Our starting design is a nanobody aimed at a DUF6318 domain-containing protein from Geodermatophilus. Residues are numbered sequentially along each chain, not by an antibody scheme.

Here is the target: MGRAARTAAALVVATAALAGCSEAEPASETLPSTSAQAAPTTEALPPLGPADFPMPPEARQKTPAGAVEFTRYYMALGNHIATGPLDPEPLLELSNGCNTCQMVVDSYAADRTAGYMYGPSTYTFAESGPAMIEGDTAAVGFIYAESALTVYRPNGEVVQERSAAATGTLQSGAQLTWDAERVTWLVQILTVG

And here is the starting binder: QVQLVESGGGLVQPGGSLRLSCAASGSDFSLSAHGWYRQAPGKQRELVAHITASGSTNYADSVKGRFTISRDNAKNTVYLQMNSLKPEDTAVYYCNEQELKGGSFGRIGDYEVISWGQGTQVTVSS

In silico complex, binder last:
Amino acid sequence: MGRAARTAAALVVATAALAGCSEAEPASETLPSTSAQAAPTTEALPPLGPADFPMPPEARQKTPAGAVEFTRYYMALGNHIATGPLDPEPLLELSNGCNTCQMVVDSYAADRTAGYMYGPSTYTFAESGPAMIEGDTAAVGFIYAESALTVYRPNGEVVQERSAAATGTLQSGAQLTWDAERVTWLVQILTVG
Amino acid sequence: QVQLVESGGGLVQPGGSLRLSCAASGSDFSLSAHGWYRQAPGKQRELVAHITASGSTNYADSVKGRFTISRDNAKNTVYLQMNSLKPEDTAVYYCNEQELKGGSFGRIGDYEVISWGQGTQVTVSS
């Protein structure tokens, strides 16, 4: 189903397509794939990620670029959670058997339970070449860094034993698996530094 | 303040077994990692076994296959089962409690020891 009928704006795209698609010219065209489907399929997908930090559509594609964008989103999500009430559940939901991911989830949950709050911090993410896809798995290399972090009690006192210096740059990688039911990648293995 | 009390040490013949216990109080035990360390006379304290809050374990090469670390969150206790004991295992055994530094992915596995027990003597000799 899902004639990706996909709307008037798509018509302008169709005219551009005439420029390169001799084999796609079998008058009987379909767009996009899938596309769009679906009604289109992509357009109908339930959102993923927290409402205030939703997963972008680029991360929901089973392609090398999509794997990189998913990994970028995942790392960004962990840092986004750090700026708020430390609710780690979205990190768990986007992983599958990932021990490192679980360790971050456990650490955020512990700090939340203790009532700790994080001061401002920043991070960087830079991909290290194209992702490698094999069947339903992907490998993504990247360089990652976090700024210093100060941890506070609710009264503003510093929790020195939970506070940390900047990490410097860390050579990192992720192994992802594709979840066709939710139309997303999931983190299976994460190595940071 | 976290307090840790080791027990279960003693004298045992080579090839024998002992089970050490480390009882914790004053801590959020289920959220912490724990380690067993040992120190023989004249030597530095060395890691024997480590267990994370989620139950993942790691061992020194010299004890792999003979020692097993485990935890019981309901009893706030970490155990070290020591089988096939050798004279070289003779040492004072210490447990500790460890916390991760706060933060996200860049600090995974960055544990800080927050408390040590007083130790229990294990002696393996005929």

The nanobody sits on the target mainly through CDR3. Its F105 nestles among the target's Y74, M75, G78, L91, V104, Y144 and L190, where helices meet strands. Binder residues S104 through R107 make polar contacts with the target's E146, while E99, L100 and G102 engage the target's R162.

Every structure and effect we discuss is a model's prediction, plausible but untested by experiment. Each variant is built on the best design so far, the incumbent, and compared with it.

## Alanine at 56

We begin in CDR2 with S56->A, which scores level with the starting design. The serine only grazes the target's N99, and the alanine grazes N99 and Q102, so the hydroxyl seems to have little to do in this pose. The binder's K101 also leaves the target's A164. We keep the starting design.

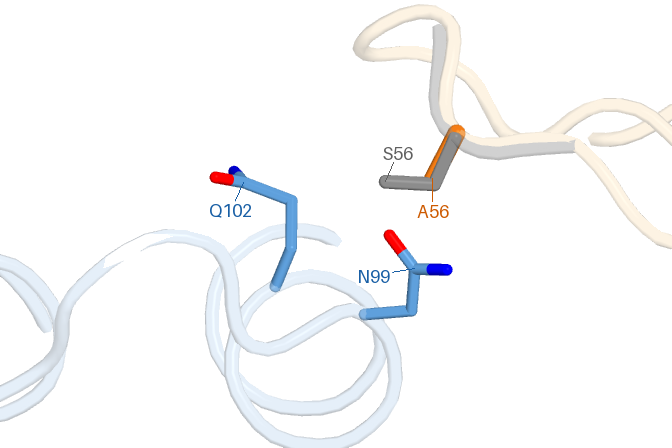
S56->A near the target's N99 and Q102, with the old binder laid onto the new pose; old side chains are gray, new ones orange and target residues blue. In every panel, a dashed line is a polar contact in that particular model; the description keeps to bonds found in a majority of the models.

## Alanine at 104

With S104->A in CDR3, computed binding holds steady. The serine hydrogen-bonds to the target's E146, and the alanine still does so through its backbone, which may be why the hydroxyl is dispensable. The incumbent stays.

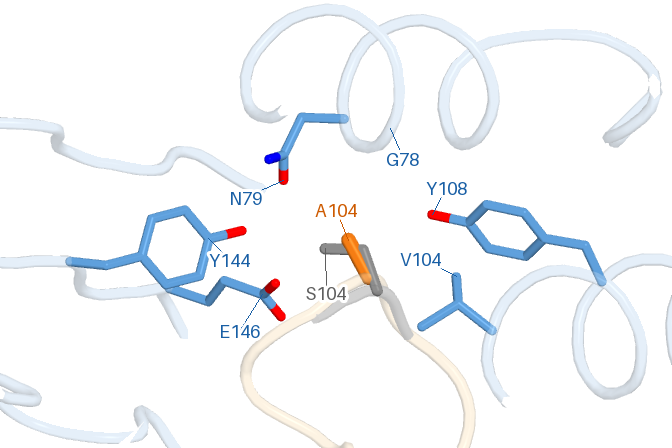
S104->A beside the target's Y108, Y144 and E146.

## Asparagine at 54

S54->N makes no real predicted difference. This CDR2 serine brushes the target's D106, whereas the longer asparagine rests against N99 and M103. The added contact brings no evident gain, and we leave it behind.

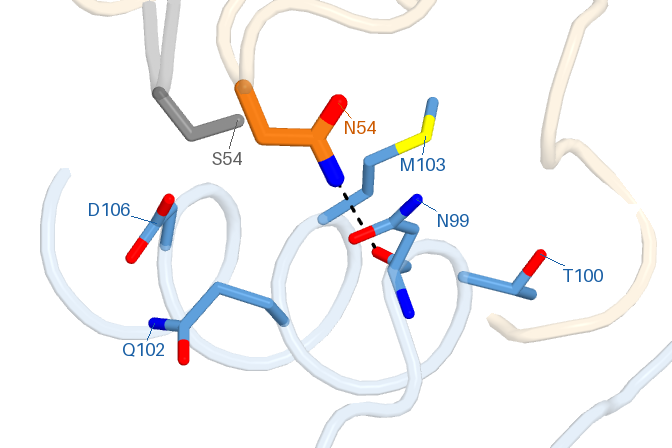
S54->N with the target's N99, M103 and D106.

## Positions 103, 105, 106 and 109

Together, G103->L, F105->L, G106->E and G109->F are predicted to destabilize the complex, and are dropped. The model cannot place this variant reliably. Losing three glycines could restrict the loop, and the new glutamate replaces a residue whose backbone bonds to the target's acidic E146. We cannot single out a cause.

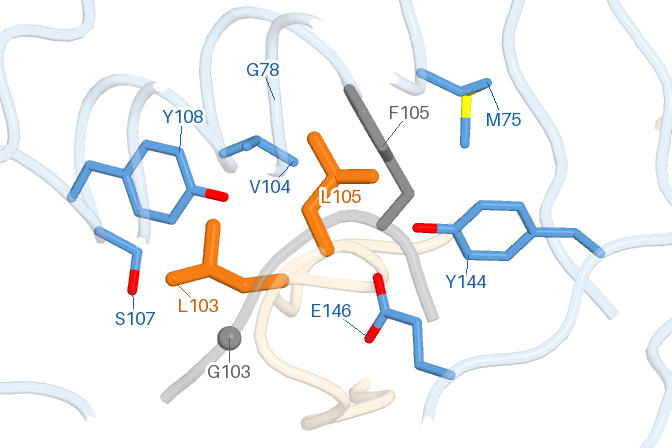
F105->L and G103->L among the target's M75, V104, Y108 and E146.

## Positions 54, 100, 104 and 108

The combination S54->I, L100->I, S104->I and I108->R scores about even with the incumbent, which stays. Originally, the binder's I108 lies against the target's T100, M103 and V104, so arginine might seem an awkward substitute. With the new pose uncertain, we cannot tell how it is accommodated.

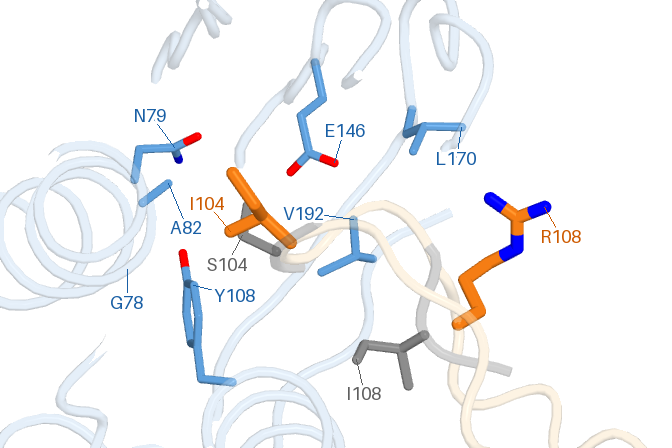
S104->I and I108->R near the target's Y108, E146, L170 and V192.

## Proline at 54

S54->P leaves computed binding essentially unchanged and is not kept. No dependable pose emerges, but the original serine's contact with the target's D106 is marginal, consistent with this position's tolerance so far.

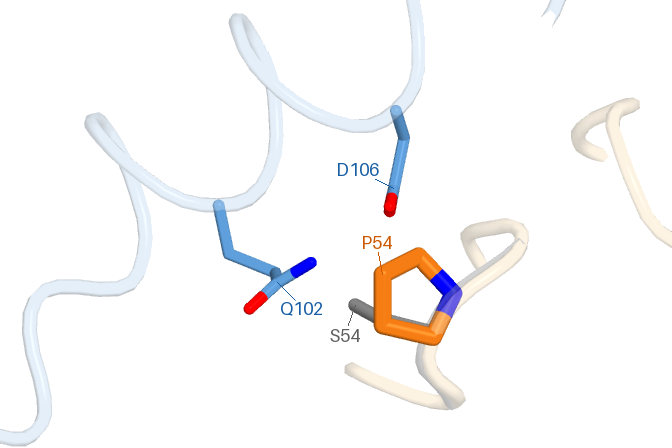
S54->P near the target's Q102 and D106, with the variant laid onto the earlier pose.

## Glycine at 105

Computed binding goes down with F105->G, so we retain phenylalanine. Although the variant's pose is unresolved, we know what is removed: the ring that fills the pocket around the target's Y74, M75, L91 and V104. Glycine offers no side chain, and the lone mutation suggests that this greasy space needs filling.

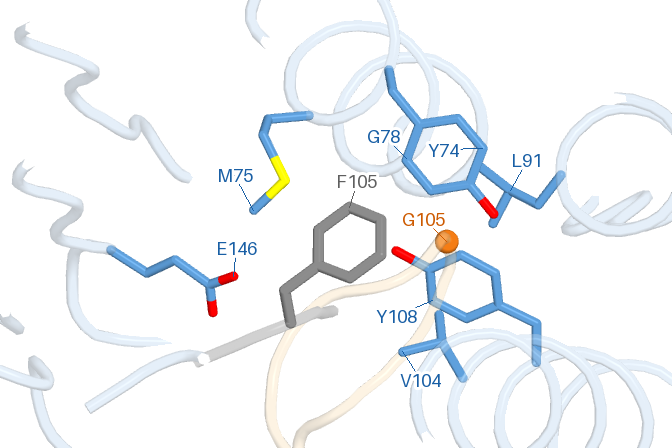
F105->G amid the target's Y74, M75, L91 and V104, with the variant laid onto the earlier pose.

## Alanine at 103

G103->A scores much like the incumbent and is set aside. The glycine's backbone bonds to the target's Y118. Alanine could do the same, but the pose is too uncertain to say.

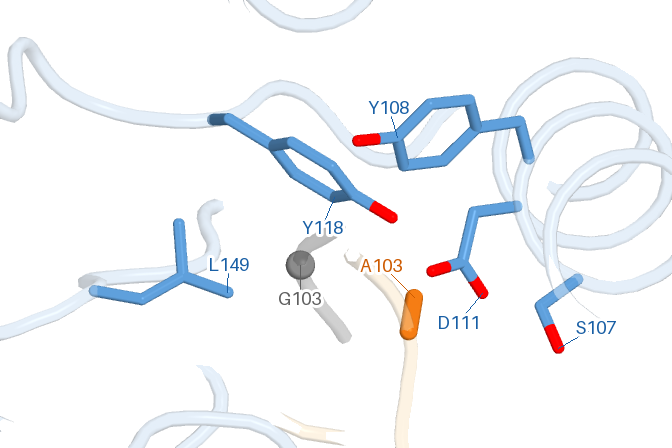
G103->A beside the target's Y108, D111 and Y118.

## Arginine at 99

The charge reversal E99->R is predicted to leave stability where it is. Glutamate forms a salt bridge with the target's R162; arginine instead pairs with neighboring E161 and leans on R162. One ion pair replaces another, plausibly an even trade. The incumbent stands.

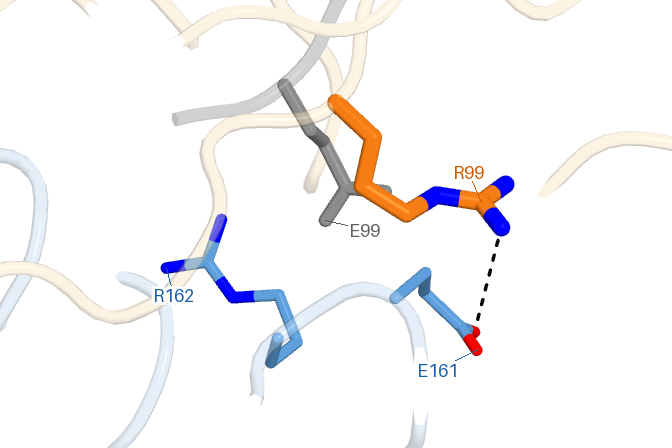
E99->R facing the target's E161 and R162.

## Positions 99, 103, 105 and 109

A variant carrying E99->K, G103->Q, F105->E and G109->T scores below the incumbent and is discarded. We have no trustworthy pose. Replacing the pocket's phenylalanine with a charge is a natural suspect, since burying a carboxylate is costly, but the other mutations may contribute.

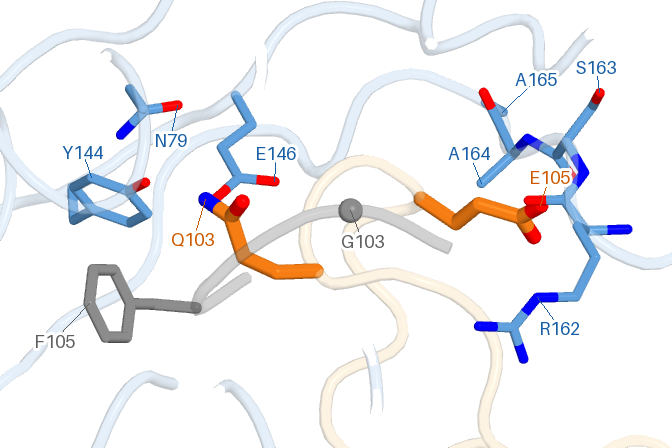
F105->E and G103->Q near the target's Y144, E146 and R162, with the variant laid onto the earlier pose.

## Phenylalanine at 107

For R107->F, computed binding is about the same, and we keep arginine. It makes a salt bridge with the target's E146 and bonds to the backbone of S147 and A165. Phenylalanine instead lies against E146, L149, A164 and T167, so packing may compensate for those bonds. Elsewhere, the binder's S54 gains a hydrogen bond to the target's D106, while its E99 salt bridge and the contact between its I108 and the target's T100 disappear.

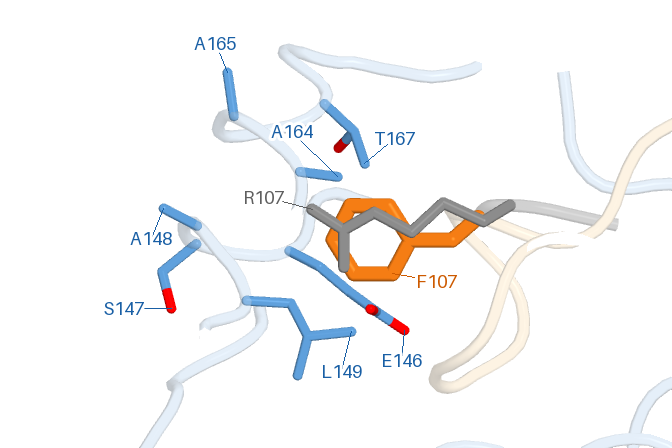
R107->F against the target's E146, L149, A164 and T167.

## Arginine at 112

E112->R scores neither above nor below the incumbent and is not adopted. Both side chains rest on the target's E161, and the opposite charge yields no salt bridge. The binder's L31, K101 and G102 lose contacts, without apparent cost.

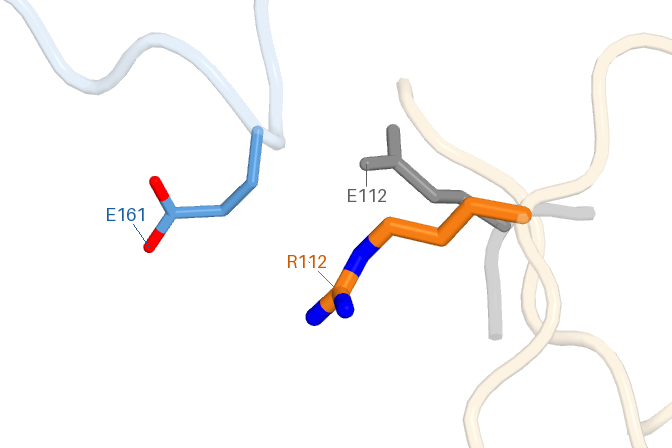
E112->R next to the target's E161.

## Positions 31, 52, 105 and 107

With L31->V, T52->S, F105->L and R107->Q, computed binding goes up sharply. This becomes the incumbent.

In CDR1, L31 touches the target's A110, whereas V31 also reaches D111, Y116 and R162. Nearby, the binder's D28 gains a hydrogen bond to the target's Y116 and a salt bridge with R153. In CDR2, T52 has no consistent contact, but S52 hydrogen-bonds to the target's D106, as S54 now does.

In CDR3, leucine fills less of the pocket, keeping the target's M75, G78, V104 and Y144. Glutamine gives up the arginine's salt bridge and only skims the target's A164, A165 and T167. Perhaps the smaller side chains let CDR1 and CDR2 settle closer, though no single mutation can take the credit. Notice that F105->L also appears in an earlier, lower-scoring combination: its company matters.

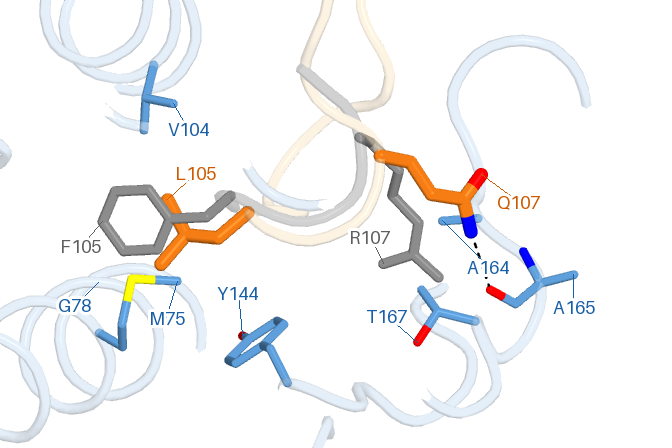
F105->L and R107->Q with the target's M75, V104, Y144 and A164.

## Asparagine at 102

G102->N scores below the new incumbent, so glycine stays. Its backbone pairs with that of the target's R162. Asparagine still bonds to that backbone and adds contact with Y118, and the binder's L100 and I108 gain packing. However, the binder's D28 loses the target's Y116 and R153, and V31 loses D111. The added bulk may shift the nanobody at CDR1's expense.

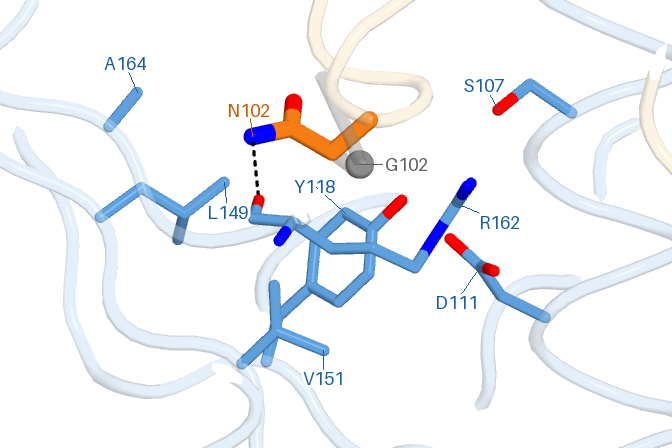
G102->N among the target's D111, Y118 and R162.

## Position 99 revisited

This time E99->R is predicted to stabilize the complex, and we carry it forward. In this incumbent, glutamate merely rests on the target's R162, so arginine gains a salt bridge with E161 without sacrificing one. That may explain the contrast with the earlier tie. The binder's S104 also gains a bond to the target's Y144, while L105 trades Y144 and its backbone bond to E146 for Y74 and L190.

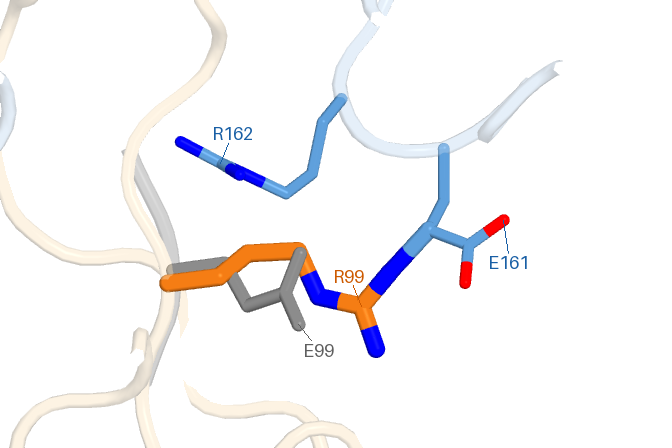
E99->R alongside the target's E161 and R162.

## Positions 56, 100, 104 and 105

S56->N, L100->R, S104->P and L105->E together score far below the incumbent and are rejected. The model finds no convincing pose. Glutamate again puts charge at the pocket position, proline cannot donate the serine's hydrogen bonds, and arginine replaces a leucine lying on the target's M103. Any of these, or the change at 56, could contribute.

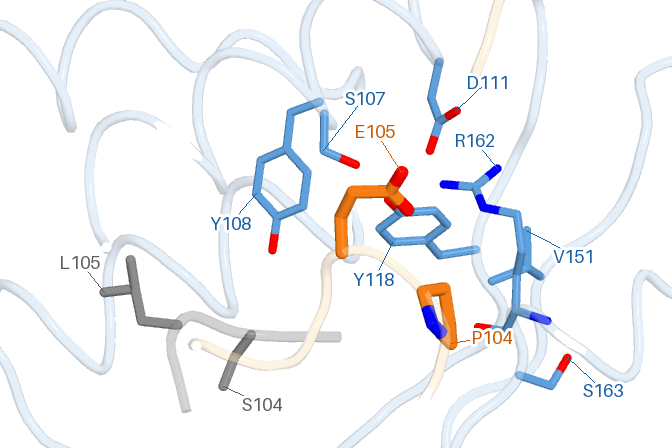
L105->E and S104->P near the target's Y108, Y118 and R162, with the variant laid onto the earlier pose.

## Position 56 revisited

When we repeat S56->A, computed binding goes down, and serine stays. It now hydrogen-bonds to the target's D106, which alanine can only brush. The binder's Q107 also loses contact with the target's E146. A hydroxyl that is expendable in the starting pose seems to matter once it has a partner.

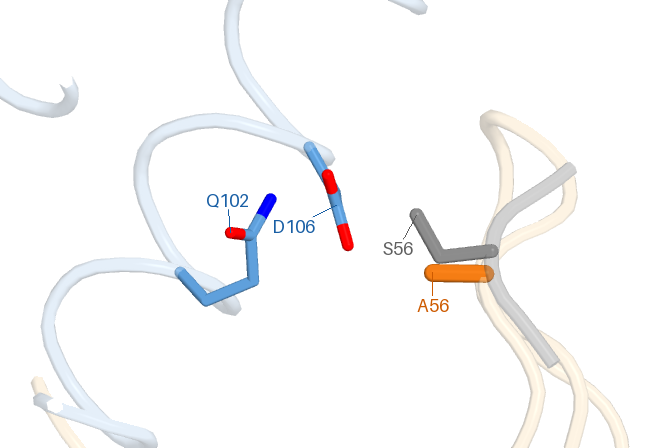
S56->A beside the target's Q102 and D106.

## Arginine at 109

G109->R scores above the incumbent and takes its place. Glycine hardly meets the target's M103, whereas arginine reaches the backbone of V192 and hydrogen-bonds to it. Its length probably helps, giving it access to a polar group on a strand bearing hydrophobic side chains.

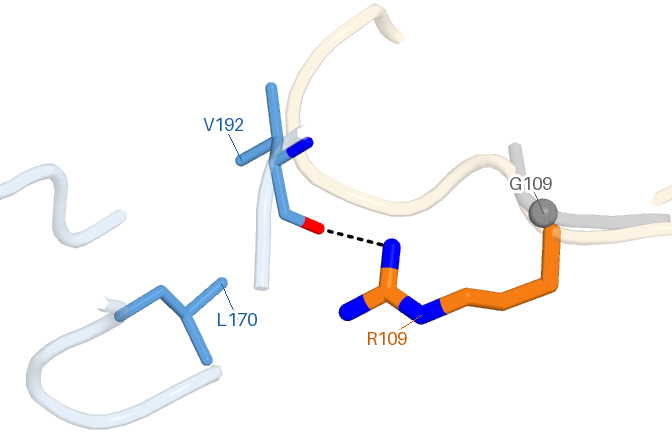
G109->R with the target's L170 and V192.

## What the target wants

The best design overall carries L31->V, T52->S, E99->R, F105->L, R107->Q and G109->R. It scores far above the start, with moderate confidence in its predicted interface.

Here is its sequence: QVQLVESGGGLVQPGGSLRLSCAASGSDFSVSAHGWYRQAPGKQRELVAHISASGSTNYADSVKGRFTISRDNAKNTVYLQMNSLKPEDTAVYYCNEQRLKGGSLGQIRDYEVISWGQGTQVTVSS

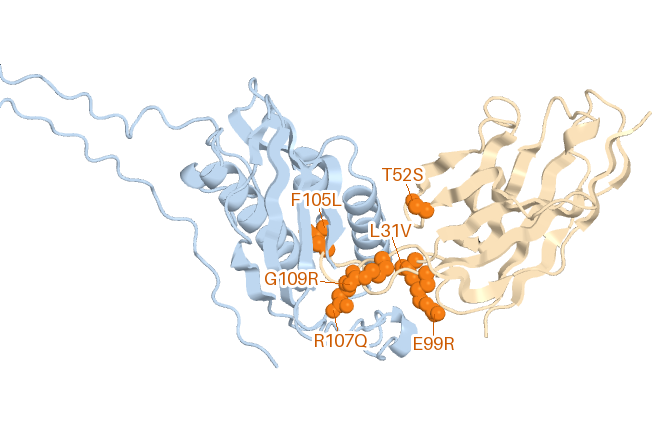
The final complex, with the target pale blue, the binder pale orange and the mutated side chains as orange spheres.

The predictions favor a hydrophobic side chain at binder position 105, leucine or phenylalanine, in the pocket around the target's M75 and V104. Glycine there is unfavorable, and glutamate appears only in lower-scoring combinations. The binder's L100 and I108 add packing on the target's M103.

Around that core, the predictions favor serines at binder positions 52, 54 and 56 bonding to the target's D106, with direct support for 56. In CDR1, V31 lies on the target's A110 and D111, and acidic D28 pairs with its R153. Arginine suits binder position 109, reaching the target's V192 backbone, and position 99, beside E161 and R162, although its salt bridge is absent from the final model.

Binder positions 104 and 107 look more forgiving. Keep glycine at 102, against the target's R162 backbone, and avoid extra bulk there that could cost CDR1 its contacts.